The target was a DUF3240 domain-containing protein from a Rhodocyclaceae bacterium.

Target sequence: MSSTRHNACLKLILPSALEEQVIDHLLRHPEGVGPFLAYRADGHGRPGSIASSGEQVRGRAARVVVEIQLDAGRAPALVAGLKAELPNADIAWWLTPLMDSGDFS

Starting nanobody, numbered sequentially like the target: QVQLQESGGGLVQAGGSLRLSCAASGITSINGALAWYRQTPGKQRERIAIILDDGYTGYVDSVKGRFTISRDDAKNTMYLQMNSLIPEDTAVYYCNLTLALDNKVRDFWGRGTQVTVSS

Backbone model:
């Protein structure tokens, strides 16, 4: 049995309303995609991304960050597929290399 | 530069069929997402079908079961088979390619092809 070591981390920063759709997309397209997790964050520094009146008053945007270990070569196609399915979605992304990864199995 | 060209549009009677093609040039392979959109006058462009690089397809309800999207990666061409056409399918049909190039995710659009369904 082979173990895939993922060499990159893709972060997606998205409005909470899109969390389910993005998670469903990742589960539907698992090739080259490792474990991922989602957590809440407040977004700063992005004019025009603040949508709710509460967010507009505080100058912060409630976001979900989905953090994905994956093969770096997979990331371009994954991001292109997400954009094609959700072309007007307020999603930001960045990709960083992973020096190493694993679990205790 | 990447260019997309639609073909196969025209006039057809209700109940008939058309096959649209979208040929991509200026690229060695399409490693991305392909979609068909349509637009009627005075309305926003609507995505009606999508096909991803892993073969996943999706359709809006109004065309599900009647339209089939497919791709031929060897020819850099996408197709839309349109069956059981109704007058409400009359629109300009656009092909769309979303692709990662030069470390950026980019959209490319065709110029559109007119489909007219008469009663």
């Amino acid at each position: 049995m082979s173990s895939t070591r993922h060499n990159a981390c893709l972060k997606l920063i998205l409005p909470s309303a899109l969390e389910e759709q993005v998670i469903d997309h990742l589960l539907r397209h698992p090739e080259g995609v490792g474990p991922f997790l989602a957590y809440r964050a407040d977004g700063h520094g992005r004019p025009g991304s603040i949508a709710s009146s509460g967010e507009q008053v505080r100058g912060r945007a409630a976001r979900v960050v989905v953090e994905i270990q994956l093969d770096a070569g997979r990331a371009p196609a994954l991001v292109a597929g997400l954009k094609a399915e959700l072309p007007n979605a307020d999603i930001a992304w960045w990709l960083t290399p992973l020096m190493d990864s694993g679990d205790f199995s | 530069q990447v260019q997309l060209q639609e073909s196969g549009g025209g006039l057809v009677q209700a109940g008939g069929s058309l096959r649209l093609s979208c040929a991509a040039s200026g690229i060695t392979s399409i490693n991305g997402a392909l979609a068909w959109y349509r637009q009627t006058p005075g309305k926003q462009r609507e995505r009606i079908a999508i096909i991803l690089d892993d073969g996943y397809t999706g359709y809006v309800d109004s065309v599900k079961g009647r339209f089939t999207i497919s791709r031929d990666d060897a020819k850099n061409t996408m197709y839309l088979q349109m069956n059981s056409l109704i007058p409400e399918d009359t629109a300009v049909y656009y092909c769309n390619l979303t692709l990662a190039l030069d470390n950026k995710v980019r959209d490319f659009w065709g110029r559109g092809t007119q489909v007219t369904v008469s009663s």

All structures and outcomes here came from computational prediction, and none was measured in a laboratory.

## Round 1: N31D and A100V

Together, N31D in CDR1 and A100V in CDR3 were predicted to boost binding. Ala100 had rested against the target's Pro76, while the larger valine also reached Val79 and Trp93, taking over the Val79 contact from the binder's Val105. Asp31, like the asparagine before it, only grazed target Ala77. Fuller coverage of a hydrophobic patch was the likelier explanation, although neither substitution was tested alone. The pair became part of the incumbent, the best design so far.

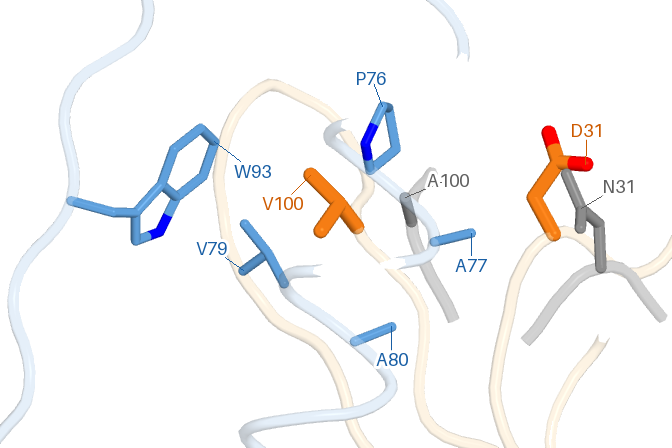
A100V and N31D near target Pro76, Ala77, Val79 and Trp93, with old side chains gray, new ones orange and target residues blue. The close-ups each come from a single predicted structure, whose polar contacts are dashed; the text follows the consensus of the predictions, so the two can differ.

## Round 2: D31K and V100I

The combination of D31K and V100I was expected to hurt. Ile100 kept the target's Pro76 and Val79 but lost Trp93, and Lys31 gave up the faint contact with Ala77. The binder's Leu52 gained target Gly81. Either a poorer fit at position 100 or the charge reversal at 31 could have been responsible, and both were discarded.

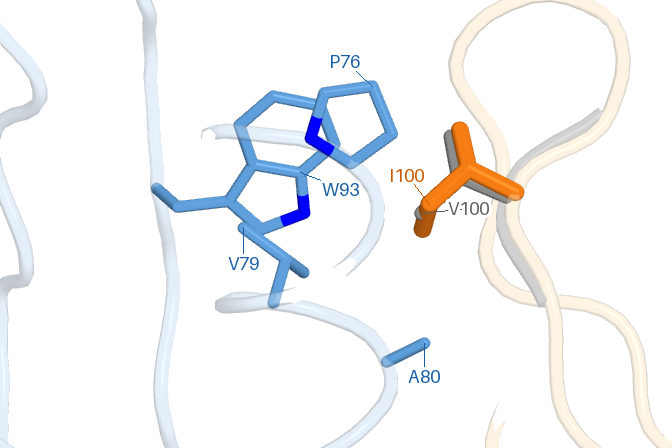
V100I beside target Pro76, Val79, Ala80 and Trp93.

## Round 3: L52F

L52F, in CDR2, was predicted to strengthen binding. Leucine had touched the target's His29, whereas phenylalanine spanned His25, His29, Gly81 and Glu85. Its broad, flat ring probably suited this surface, since aromatic side chains can lie against both histidine rings and the backbone exposed at a glycine. The binder's Asp53 also gained target Ala77, while Ile50 lost Glu85 and Val100 lost Trp93. Phe52 was carried forward.

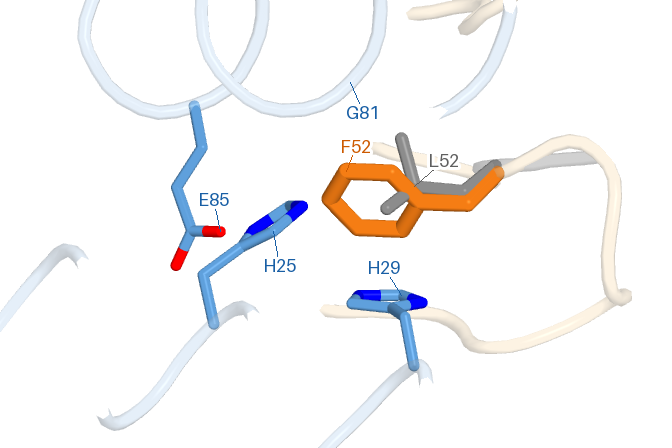
L52F among target His25, His29, Gly81 and Glu85.

## Round 4: F52M

With F52M, predicted binding diminished. Methionine held on to the target's His29 and Gly81 but not His25 or Glu85, and the binder's Asp53 slipped off Ala77. A flexible hydrophobic chain apparently could not replace the breadth of the ring, so Phe52 stayed.

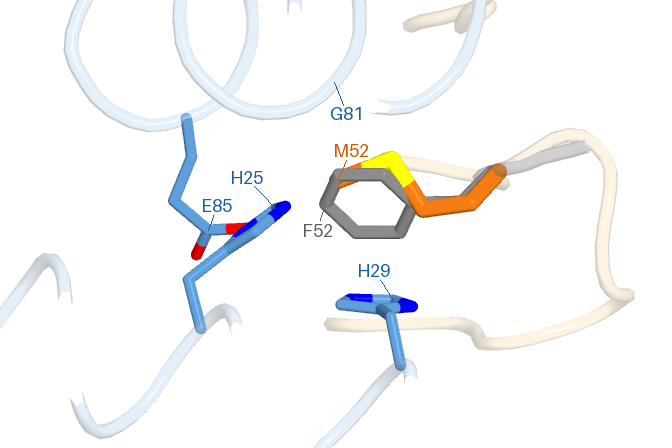
F52M with target His25, His29, Gly81 and Glu85.

## Round 5: D54W and Y56D

Making D54W and Y56D in CDR2 was expected to hurt binding. Trp54 lay against the target's His29 and Ala77 but gave up the aspartate's hydrogen bond to His29. Tyr56 had covered target Arg28 and His29, whereas Asp56 merely brushed Arg28, despite their opposite charges. The binder's Asp53 also lost a salt bridge to target Arg74. Any of these losses might have mattered, and the incumbent stood.

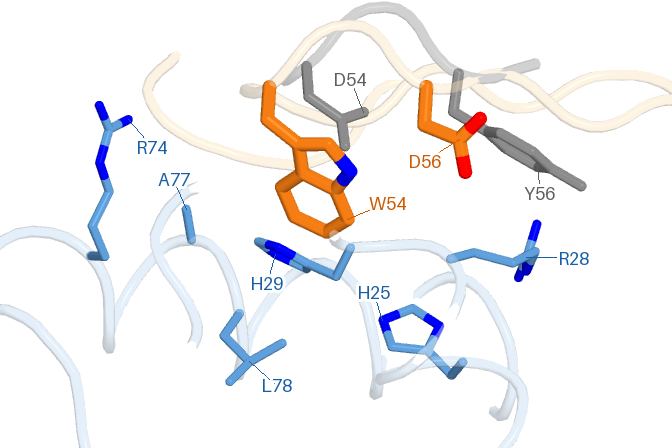
D54W and Y56D near target Arg28, His29, Arg74 and Ala77.

## Round 6: D54T and V105L

D54T with V105L left predicted binding about the same. Threonine preserved the hydrogen bond to the target's His29, showing that a neutral side chain could supply it. In CDR3, Leu105 kept target Lys83 and exchanged Trp93 for Val79 and Ala80, while the binder's Val100 lost Val79. The hydrophobic contacts seemed largely redistributed, and neither substitution was kept.

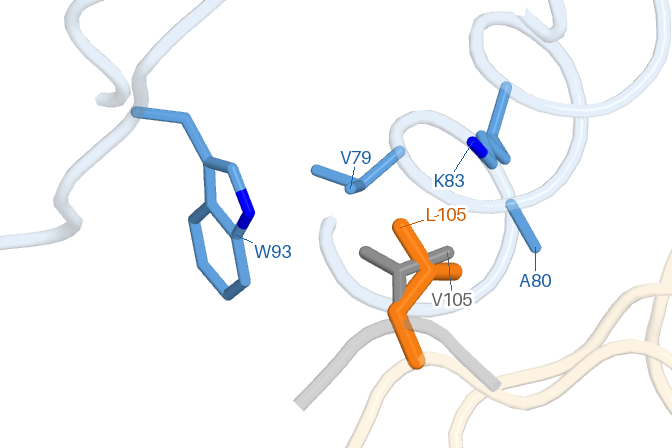
V105L beside target Val79, Ala80, Lys83 and Trp93.

## Round 7: A33V and F52L

A33V in CDR1, combined with F52L, was predicted to diminish binding sharply. The complex could no longer be modelled reliably, so there were no new contacts to read. Ala33 had sat just within reach of the target's Ala80, Gly81 and Ala84. Leu52 had supported a bound arrangement earlier, which suggested that a branched valine crowded this spot, on top of the cost of losing the ring. The variant was dropped.

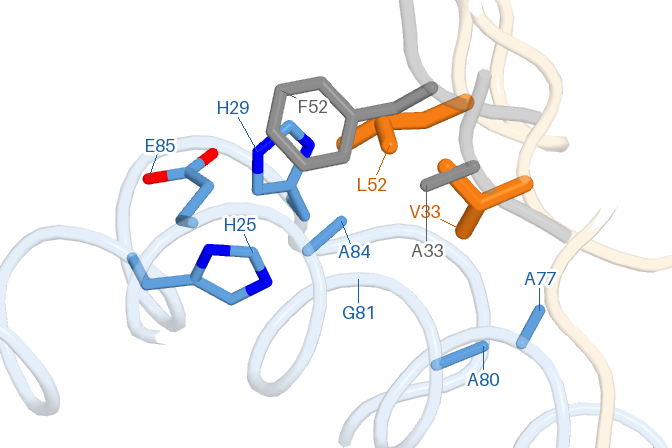
F52L and A33V with target His25, His29, Ala80, Gly81, Ala84 and Glu85.

## Round 8: F52L and V105T

Pairing F52L with V105T was expected to hurt. Leu52 retained only the target's His29, and the more polar Thr105 kept Lys83 but lost Trp93. Elsewhere, the binder's Ile50 and Val100 regained Glu85 and Trp93 respectively, while Asp53 lost Ala77 and Thr98 lost Ala84. Reversing round 3 could have explained the decline by itself, leaving threonine's share uncertain. The incumbent remained.

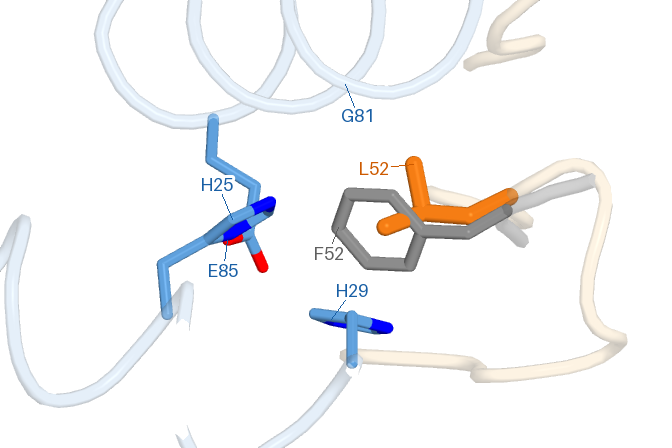
F52L among target His25, His29, Gly81 and Glu85.

## Round 9: K104R

K104R made no appreciable difference to predicted binding. Neither side chain at this CDR3 position engaged the target consistently, and the charge was conserved. Lys104 was retained.

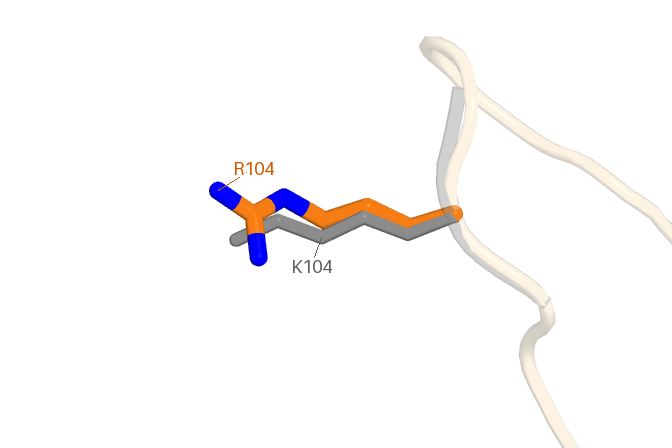
K104R, with no target residue near enough to draw.

## Round 10: F52L and T98L

F52L together with T98L was expected to hurt badly. Leu52 lost the target's His25 and Glu85, and Leu98 in CDR3 kept Lys83 and Ala84 but lost Ala80. The binder's framework residue Arg47 lost its contact with target Glu85, including a backbone hydrogen bond, and Ile50 came away from Ala84, although Val100 regained Trp93. Since the drop exceeded that in round 8, the longer side chain at 98 may have pushed the binder off this helix. Both substitutions were rejected.

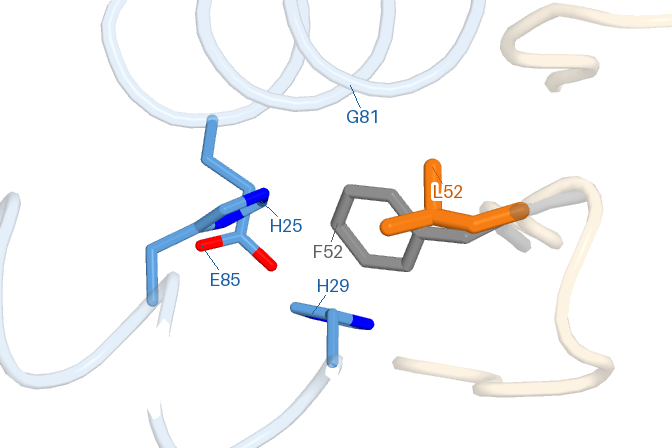
F52L facing target His25, His29, Gly81 and Glu85.

## Round 11: D107E

Predicted binding held roughly level with D107E. Asp107 in CDR3 had formed a salt bridge with the target's Lys83, and the longer glutamate made no lasting contact. The bridge evidently contributed little, as is common for charge pairs exposed to water. Asp107 stayed.

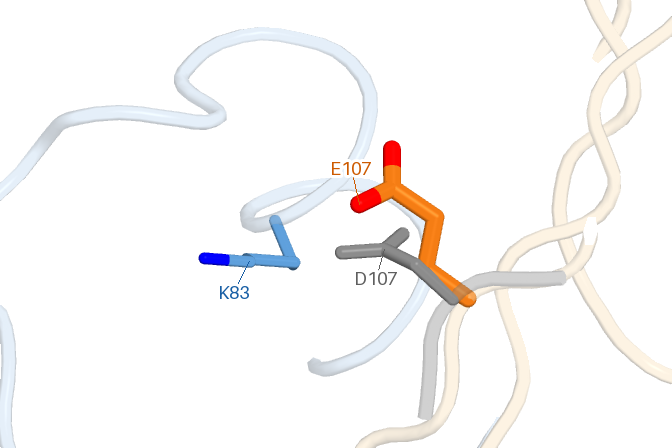
D107E near target Lys83.

## Round 12: I30R and T98V

The substitutions I30R and T98V were expected to help. Valine has nearly the shape of threonine, with a methyl in place of the hydroxyl, and it met the same target residues: Ala80, Lys83 and Ala84. It plausibly matched the alanines and the lysine's hydrocarbon stem better without adding bulk. Position 30 in CDR1 stayed clear of the target before and after, though an indirect contribution could not be excluded. Despite losing the salt bridge from Asp107 to target Lys83, this variant became the incumbent.

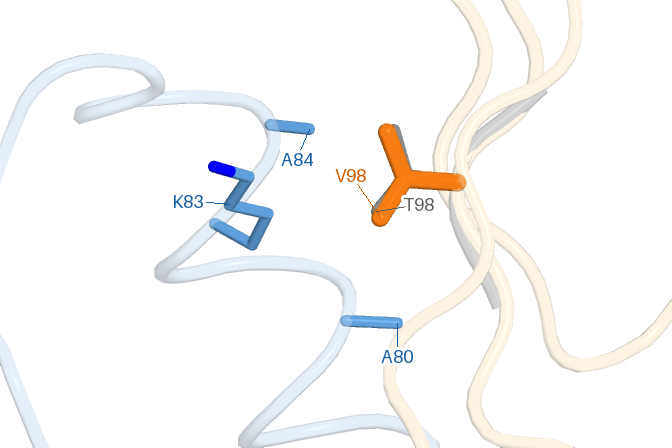
T98V against target Ala80, Lys83 and Ala84.

## Round 13: G58S and K104R

G58S and K104R were expected neither to help nor to hurt. Position 58 in CDR2 and position 104 had no persistent contact with the target in either form, so the incumbent was unchanged.

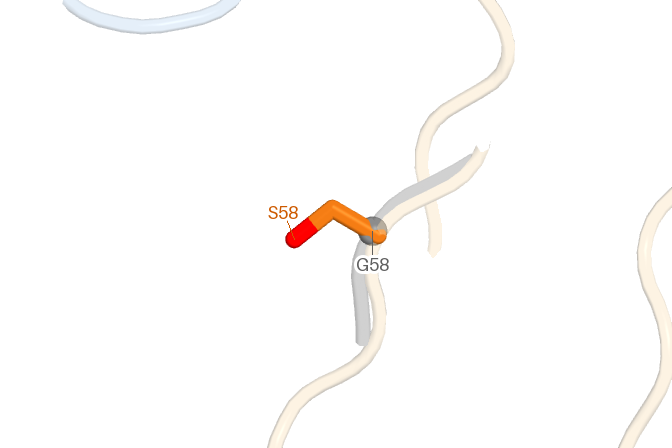
G58S, with no target residue close enough to show.

## Round 14: L101I

L101I had little effect on predicted affinity. This CDR3 position did not reliably touch the target as leucine or as its isomer, and Leu101 was kept.

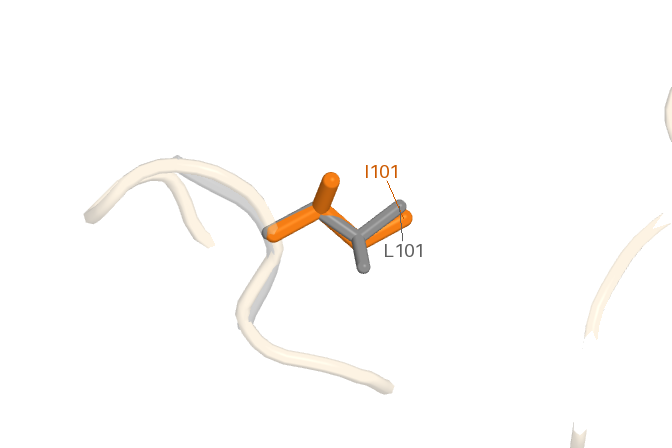
L101I, with no target residue within drawing range.

## Round 15: K104R

Tried alone on the newer incumbent, K104R was again predicted to be neutral. Arginine still found no regular partner on the target and was not adopted.

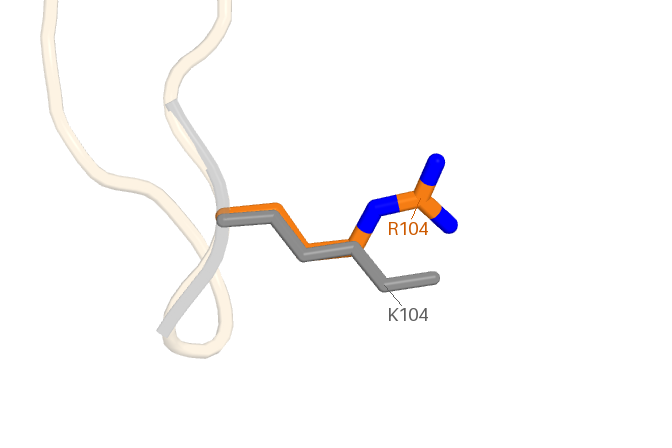
K104R, without any target residue close enough to include.

## Round 16: D53V

D53V left expected binding essentially where it was. Asp53 had formed a salt bridge with the target's Arg74 and leaned on Ala77, whereas valine only skimmed Ala77. Like the charge pair in round 11, this one appeared dispensable, but removing it brought no advantage and Asp53 remained.

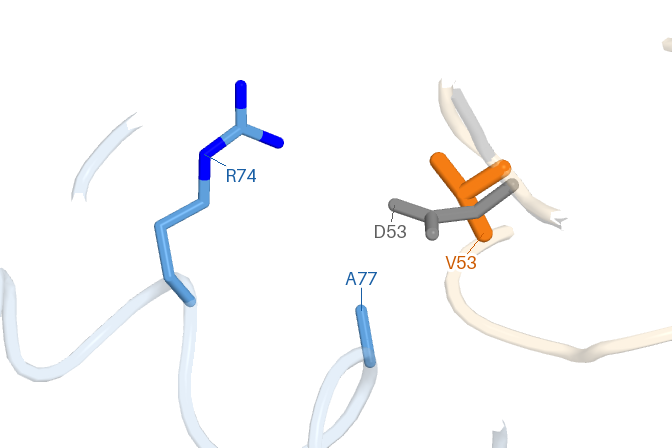
D53V near target Arg74 and Ala77.

## Round 17: F52Y and D54L

F52Y with D54L was predicted to bind about as well as the incumbent. Tyr52 kept the ring's contacts with the target's His25, His29 and Gly81 and hydrogen-bonded to Glu85. Leu54 left His29 for target Glu31 and Arg74, while the binder's Tyr56 traded Arg28 for contact and a hydrogen bond with Glu31. Gains and losses may have cancelled, and neither substitution was carried forward.

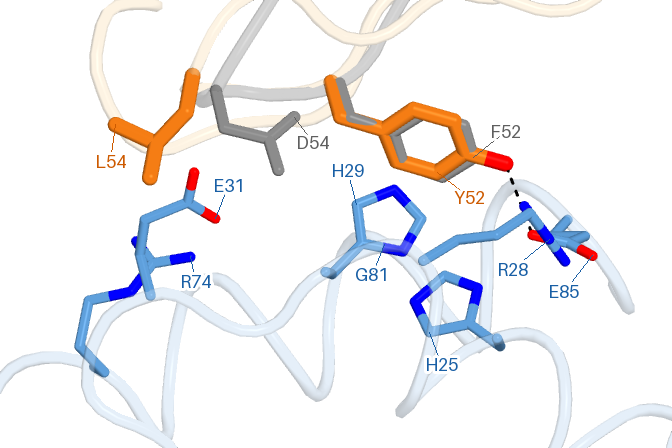
F52Y and D54L with target His25, Arg28, His29, Glu31, Arg74, Gly81 and Glu85.

## The final design

The best design overall came from round 12 and carried I30R, N31D, L52F, T98V and A100V. It was predicted to bind far better than the starting nanobody, with a confidently modelled interface.

Final sequence: QVQLQESGGGLVQAGGSLRLSCAASGITSRDGALAWYRQTPGKQRERIAIIFDDGYTGYVDSVKGRFTISRDDAKNTMYLQMNSLIPEDTAVYYCNLVLVLDNKVRDFWGRGTQVTVSS

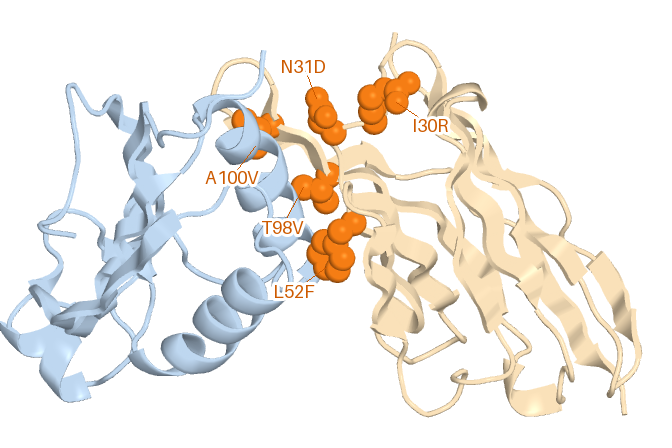
The final complex, with the target pale blue, the binder pale orange and the side chains that differ from the start as orange spheres.

## What the predictions favored

The clearest preference was for an aromatic ring at binder position 52, covering the target's His25, His29, Gly81 and Glu85. Phenylalanine outperformed leucine and methionine, and tyrosine was tolerated alongside Leu54. Along the target helix from Pro76 to Ala84, the predictions favored compact hydrophobic side chains, with valine at binder positions 98 and 100, although each arrived with a second substitution.

Around this core, the binder's Arg47 hydrogen-bonded to the backbone of target Ala84 and Glu85, Ile50 met Ala84, Val105 met Lys83, and Tyr56 lay against Arg28 and His29. Binder position 54 accepted polar or aliphatic replacements in paired substitutions. The salt bridges to target Arg74 and Lys83 mattered little, as did conservative changes at binder positions 58, 101 and 104. Above all, the predictions argued against giving up the ring at 52, especially while enlarging position 33 to valine or 98 to leucine, where the target's helix seemed to leave little room.